# Mutating a minibinder against a terminase small subunit

The target is the terminase small subunit from Alphaproteobacteria.

Target sequence: MNEELGPAPDWMDEGQRDAWNVISKEIPWLNSSHRALVEIAATIRARLMAGQDVGVQALNLLRQCLGQMGATPADASKAGAKPDGESKDPADEFF

Starting binder sequence: MSEKEEKKAALIRFFRRMILLFRIWVKKQKEKARKEGDEEALEYVESVEEEVEELEEEVEEVAAQ

A model of the two together, with the target as the first chain:
């Protein structure tokens, strides 16, 4: 067991924190190198559940995550490492 | 048993559940756009739906490997 992903970031609201916890249980091998990917995925999931805007760019980011996590699970953080690099919240730059 | 296979199965399960959430969202957004007569929103949601279908194809390809 290695769930050293850590807790959801403090900036997450209740819906995002719920999503973070669900994702961490669904993919139990995630670790701290995947935090950026999980932040993005949790934000997308929360927006989907709230009926908020979710864009094509968010889907493209998820497709990148799938490709990297499916090919090299230990290195998935590189695939999700800041597609833009400027955003405070990785997902906000896509909405 | 195989660590690689278990990691893959968890990943695939996660993506399939995300795709389900996307499909529910698309359905609701289409209903909203049609009710409001917002053709641009409808076209946008349809483009998102197309990308969801592509993601699903990729997920199922990974699952079949």
């Amino acid at each position: 067991m290695n769930e050293e992903l850590g807790p959801a970031p403090d900036w997450m609201d209740e819906g995002q924190r719920d999503a973070w916890n669900v994702i961490s249980k669904e993919i139990p091998w995630l670790n701290s190198s995947h935090r950026a990917l999980v932040e993005i995925a949790a934000t997308i999931r929360a927006r989907l559940m709230a009926g908020q805007d979710v864009g094509v760019q968010a889907l493209n980011l998820l497709r990148q995550c799938l490709g990297q996590m499916g090919a090299t699970p230990a290195d998935a953080s590189k695939a999700g490492a800041k597609p833009d690099g400027e955003s405070k919240d990785p997902a906000d730059e896509f909405f | 048993m195989s660590e690689k296979e278990e990691k893959k199965a968890a990943l695939i399960r996660f993506f399939r559940r995300m795709i389900l959430l996307f499909r529910i969202w698309v359905k609701k957004q289409k209903e909203k756009a049609r009710k409001e007569g917002d053709e641009e929103a409808l076209e946008y949601v349809e483009s998102v739906e197309e990308e969801v279908e592509e993601l699903e194809e990729e997920v199922e390809e990974v699952a079949a490997q």

All structures and binding effects described here are computed predictions, not experimental measurements.

Trial 1. Glu51Ala shortens a residue in the binder's second helix that touches target Val56 and Leu59 and forms a salt bridge with Arg63. The variant's predicted binding outperforms the starting design, making it the baseline. Ala51 gives up the bridge but keeps both hydrophobic contacts, and binder Tyr44 gains a hydrogen bond to the backbone of target Val54. A small nonpolar residue probably fits this patch better than a carboxylate.

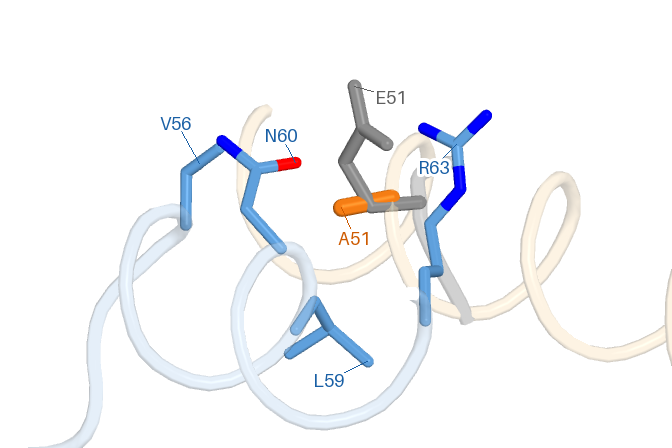
Glu51Ala near target Val56, Leu59 and Arg63, with the old side chain gray, the new one orange and target residues blue. Each close-up shows one of several predicted models, with close polar atoms joined by dashes; a bond that most other predictions lack is treated as absent in the text.

Trial 2. Met18Tyr and Trp25Leu alter the first helix, while Ala51Glu restores the glutamate. Met18 touches target Ile44, Arg45 and Leu62; Trp25 lies against Leu48, Gly51, Asp53 and Val54 and hydrogen-bonds to the Gln52 backbone. If these mutations are introduced, binding is expected to weaken greatly. No reliable bound structure emerges, so contacts cannot explain the loss.

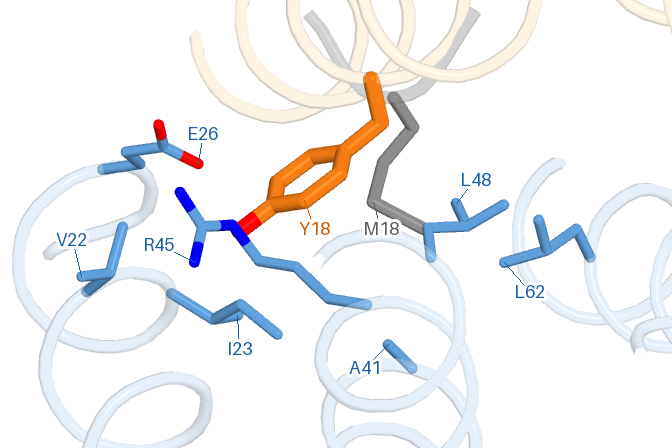
Met18Tyr laid onto the earlier pose, near target Ala41, Arg45 and Leu62.

Trial 3. Ala10Arg enlarges a first-helix residue that grazes target residues Glu26 to Trp29, and Leu55Trp a second-helix residue touching Leu59, Leu62 and Arg63. With this pair, predicted affinity decreases sharply. Arg10 meets target Pro28 and Trp29, and Trp55 adds Leu66. However, binder Lys7 loses its backbone hydrogen bond to Trp29, and binder Phe15 leaves Leu62 and Cys65. The larger residues may crowd their neighbours.

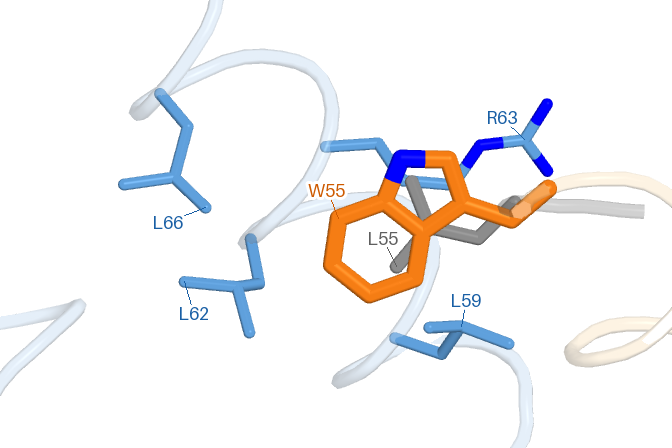
Leu55Trp beside target Leu59, Leu62, Arg63 and Leu66.

Trial 4. Lys7Ile and Ala10Tyr change the residues beside target Trp29, and Phe15Tyr modifies a ring touching target Leu62, Cys65 and Leu66. Together they are predicted to strongly disfavor complex formation. Tyr15 hydrogen-bonds to the Leu62 and Leu66 backbones, and Tyr10 meets Pro28 and Trp29. Ile7 still touches Trp29 but lacks the hydrogen bond, so disturbance at this target loop may again contribute.

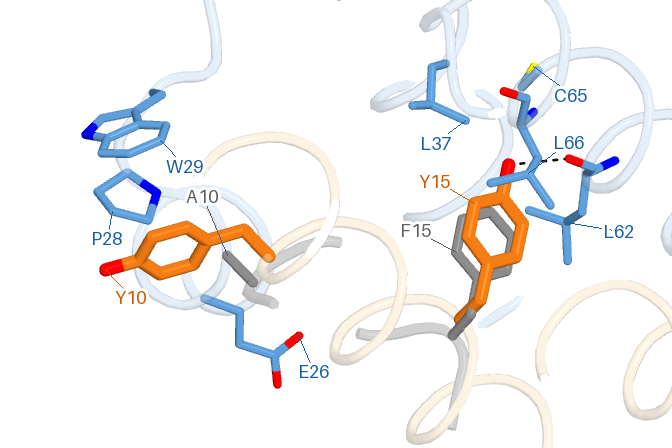
Phe15Tyr and Ala10Tyr with target Pro28, Trp29, Leu62 and Leu66.

Trial 5. Arg17Lys changes the salt-bridge partner of target Glu26, and Trp25Leu removes the ring lying along target Gly51 to Val54. The binder ends up with far worse predicted binding and cannot be placed reliably. Both variants carrying Leu25 share this fate, suggesting that the broad, hydrogen-bonding indole matters, though neither isolates it.

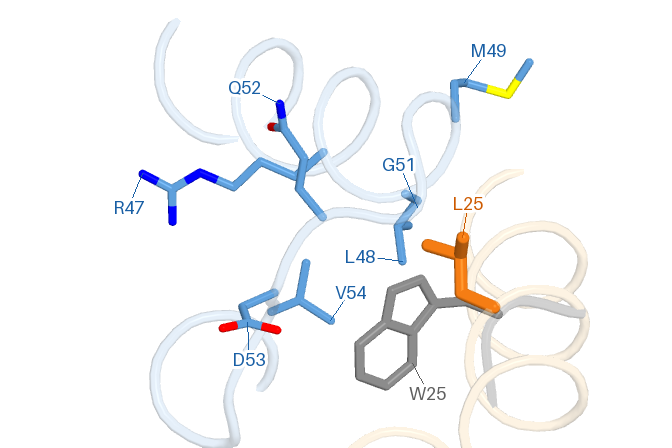
Trp25Leu laid onto the earlier pose, near target Leu48, Gln52 and Val54.

Trial 6. Lys7Arg, beside target Trp29, joins Phe15Tyr, against Leu62, Cys65 and Leu66, and Ser47Glu, at the edge of Val56. Modelled binding improves after these mutations, and all three enter the baseline. Arg7 keeps the backbone hydrogen bond, Glu47 stays peripheral, and Tyr15 again bonds to the target's Leu62 and Leu66 backbones. Those added bonds may pay off when the Trp29 loop is undisturbed, but the credit cannot be divided.

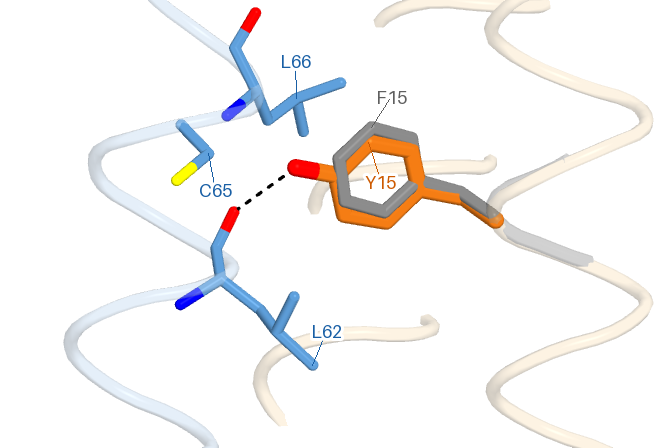
Phe15Tyr beside target Leu62, Cys65 and Leu66.

Trial 7. Met18Tyr, Phe22Ile and Tyr44Phe come together. Met18 touches target Ile44 and Arg45, Phe22 sits among Ile44, Leu48, Val54, Leu59 and Leu62, and Tyr44 bonds to the Val54 backbone. The variant's predicted binding falls far below the baseline. Tyr18 gains a hydrogen bond to the backbone of target Ala41, but Ile22 reaches only Ile44 and Leu59, and Phe44, now against Asp53, has no hydroxyl to bond with. Poorer filling and the lost bond plausibly outweigh the gain.

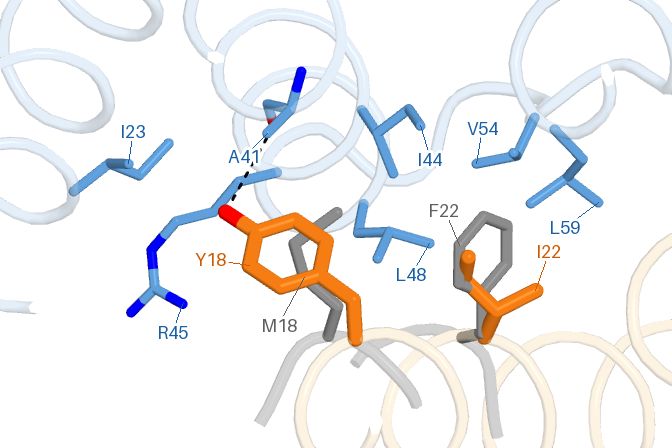
Phe22Ile and Met18Tyr among target Ala41, Ile44, Leu48 and Leu59.

Trial 8. Ala51Glu alone replaces the methyl group facing target Val56 and Leu59. If the glutamate returns, binding is expected to weaken. The salt bridge with target Arg63 re-forms, but binder Leu55 loses target Leu59 and Leu62. As in trial 1, close hydrophobic fit seems worth more here than a charge pair.

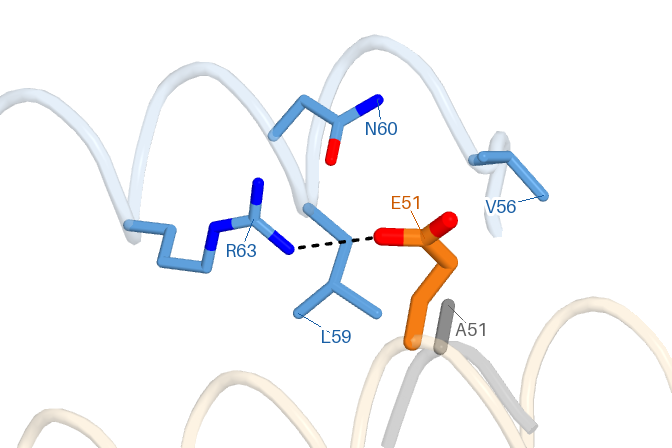
Ala51Glu near target Val56, Leu59 and Arg63.

Trial 9. Ala10Arg lengthens the residue skimming the target's Trp29 loop, while Arg17Ser shortens the partner of target Glu26. With both, predicted affinity drops steeply. Arg10 reaches Pro28 and Trp29, but Ser17 makes no salt bridge and binder Arg7 loses its backbone hydrogen bond. Either loss could contribute.

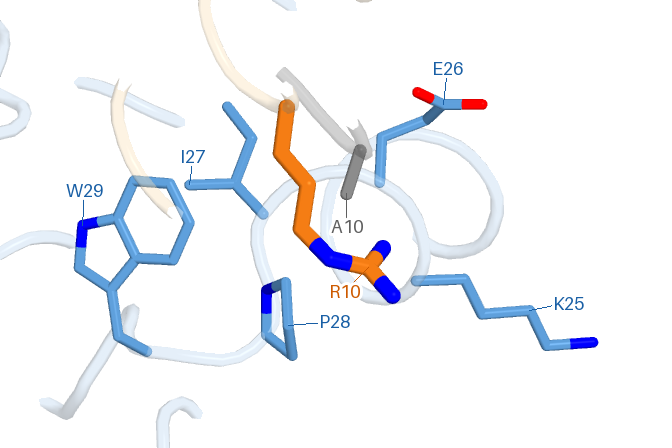
Ala10Arg beside target Glu26, Pro28 and Trp29.

Trial 10. Tyr15Gln replaces the ring bonded to target Leu62 and Leu66, Glu40Ala changes a residue with no lasting target contact, and Leu55Trp enlarges one touching Leu59, Leu62 and Arg63. The combination is predicted to favor complex formation and becomes the baseline. Trp55 spans all four of those target residues, while Gln15 touches only Leu66. Trp55 accompanied Phe15 in trial 3, so a slimmer residue at 15 may make room for it. Binder Arg7 loses its hydrogen bond here too, which suggests that bond is dispensable.

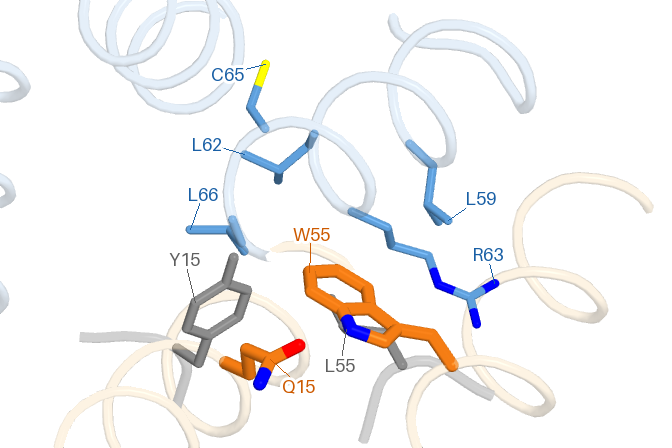
Leu55Trp and Tyr15Gln with target Leu59, Leu62, Arg63 and Leu66.

Trial 11. Arg7Tyr and Met18Leu replace residues resting on target Trp29 and Arg45, respectively. The binder ends up binding far worse in the prediction. Both contacts survive and Leu18 adds target Leu62, but binder Trp55 loses Leu62 and binder Leu11 loses target Ile27. Branched leucine may compete with the tryptophan, although Tyr7 could also be responsible.

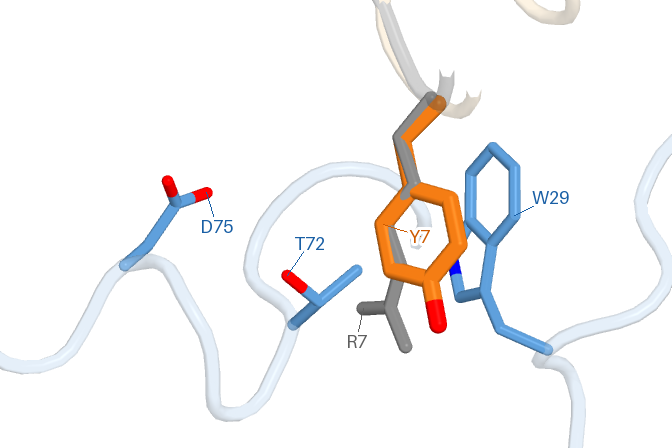
Arg7Tyr near target Trp29, Thr72 and Asp75.

Trial 12. Met18Tyr, at target Arg45, is paired with Val52Ala, at target Leu59. Computed binding deteriorates after this change. Tyr18 bonds to the target's Ala41 backbone and touches Ile44, Arg45 and Leu62, whereas Ala52 hardly reaches Leu59. The ring's extra contacts apparently do not offset the cost of its bulk or of the missing valine.

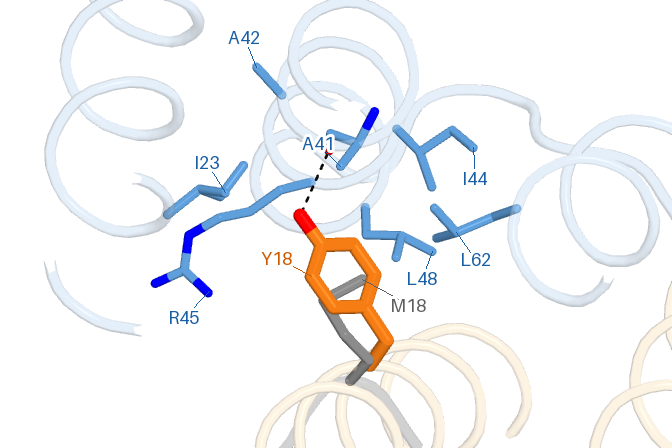
Met18Tyr among target Ala41, Ile44, Arg45 and Leu62.

Trial 13. Arg7Phe changes the contact with target Trp29, while Met18Arg and Leu21Arg replace residues touching target Arg45 and, for Leu21, Met49. This variant's predicted binding greatly underperforms the baseline. With no dependable structure the cause is uncertain, but two new positive charges near Arg45 could well be repelled.

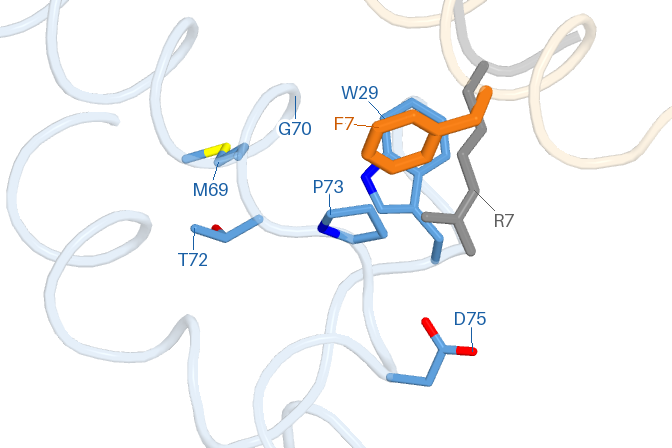
Arg7Phe with target Trp29, Met69 and Pro73.

Trial 14. Arg7Leu alone puts a shorter, nonpolar residue where arginine lies against target Trp29. If it is introduced, binding is predicted to weaken. Leu7 touches Trp29 and target Pro73, but the binder shifts and its Trp55 loses target Leu62 and Leu66. A local gain seems to cost a better fit elsewhere.

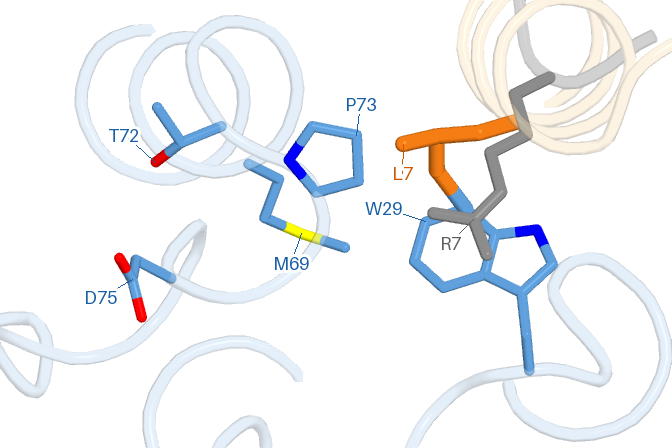
Arg7Leu near target Trp29 and Pro73.

Trial 15. Ala10Arg and Leu11Met change neighbours that touch target Trp29, with Leu11 also meeting Ile27. With this pair, predicted affinity increases, and both join the baseline. The binder shifts, Arg10 adds target Pro28, and Met11 extends to target Leu66 and Gly70. Flexible methionine may help by spanning the target's loop and helix. Arg10 appeared in two much poorer variants, so its effect may depend on its surroundings.

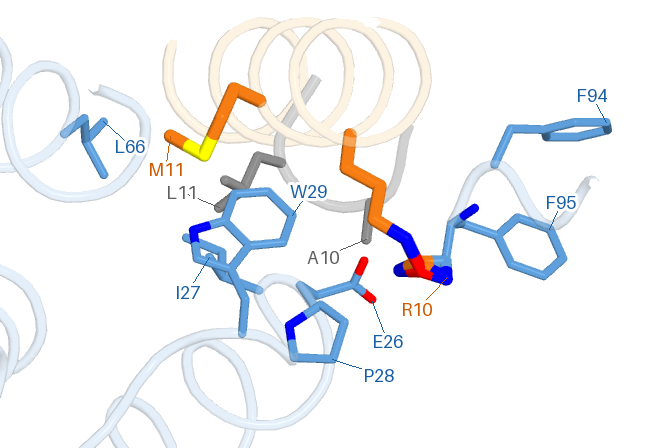
Leu11Met and Ala10Arg with target Ile27, Pro28, Trp29 and Leu66.

Trial 16. Arg7Lys restores lysine beside target Trp29, and Trp55Glu replaces the ring covering target Leu59, Leu62, Arg63 and Leu66. The pair is expected to strongly disfavor complex formation. The pose moves, Lys7 retains Trp29, and Glu55 forms a salt bridge with Arg63 but leaves all three leucines. Losing that hydrophobic cover is the likeliest cause.

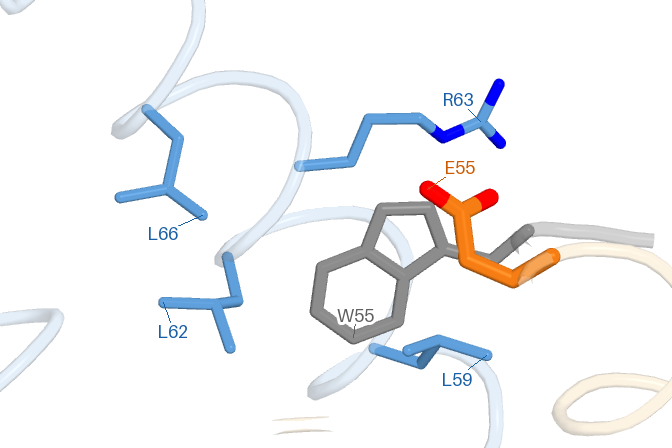
Trp55Glu beside target Leu59, Leu62, Arg63 and Leu66.

Trial 17. Arg17Ser alone removes the charge paired with target Glu26. The binder ends up with about the same predicted binding, and the baseline keeps Arg17. Ser17 makes no persistent contact, so the bridge appears to add little, perhaps because water competes for both charges. This hints that Arg10 was the difficulty in trial 9, although the background differed.

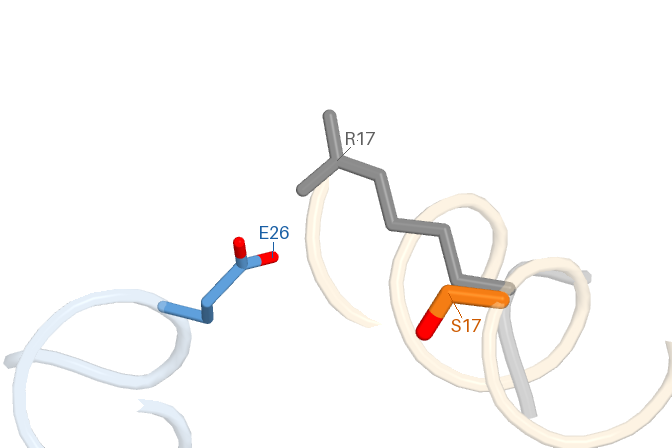
Arg17Ser opposite target Glu26.

Trial 18. Arg7Ala and Met18Tyr change the contacts with target Trp29 and Arg45, and Glu58Lys reverses the charge paired with target Arg63. Modelled binding deteriorates greatly after these mutations. In a shifted pose, Ala7 trades Trp29 for target Pro73, Tyr18 hydrogen-bonds to Arg45, and Lys58 sits close to the positive Arg63. Repulsion and the lost Trp29 contact are both plausible causes.

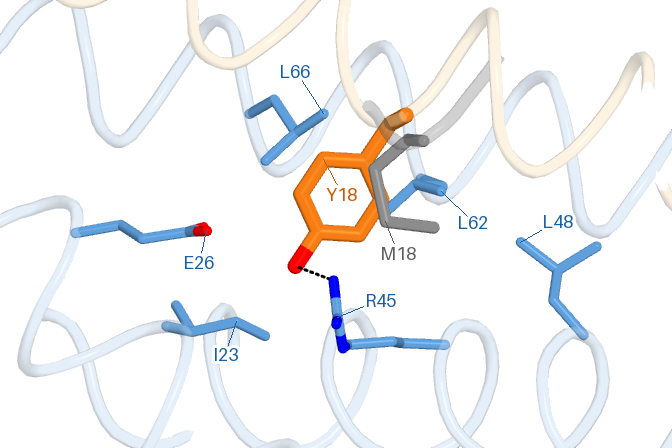
Met18Tyr near target Arg45, Leu62 and Leu66.

The best design is the baseline from trial 15, predicted to bind far better than the start. It carries Lys7Arg, Ala10Arg, Leu11Met, Phe15Gln, Glu40Ala, Ser47Glu, Glu51Ala and Leu55Trp.

Final binder sequence: MSEKEERKARMIRFQRRMILLFRIWVKKQKEKARKEGDEAALEYVEEVEEAVEEWEEEVEEVAAQ

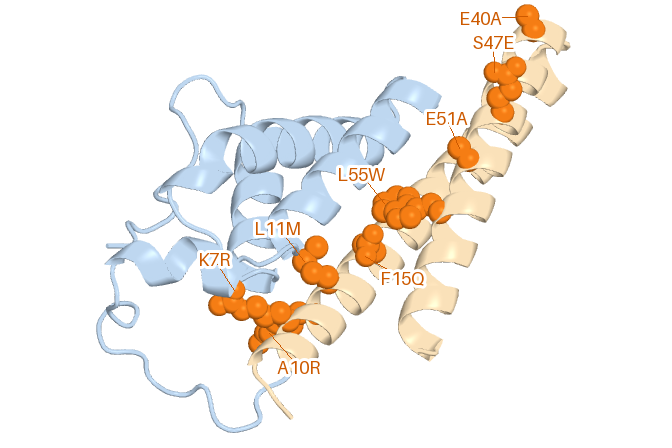
The final complex, with the target pale blue, the binder pale orange and side chains that differ from the start as orange spheres.

The predictions favor a binder built around large aromatic residues: Phe22 among target Leu48, Val54, Leu59 and Leu62, Trp25 along the loop from Gly51 to Val54, and Trp55 across the helix from Leu59 to Leu66. Supporting these on the binder are a small Ala51, a nonpolar Val52, the hydroxyl of Tyr44 and, alongside Trp55, a slim Gln15. Around the target's Trp29 loop, they favor the long, flexible Arg7, Arg10 and Met11, with the unmutated binder Phe14 covering target Ile23 and Ile27.

They also favor keeping binder Met18, since every replacement fares worse, though always in company with other mutations. Salt bridges appear secondary: the one to target Glu26 is dispensable, and those to Arg63 from positions 51 and 55 do not seem to repay lost hydrophobic contact. The changes to avoid are shrinking the aromatic residues at 22, 25 and 55, making position 7 hydrophobic, and placing positive charge near target Arg45 or Arg63.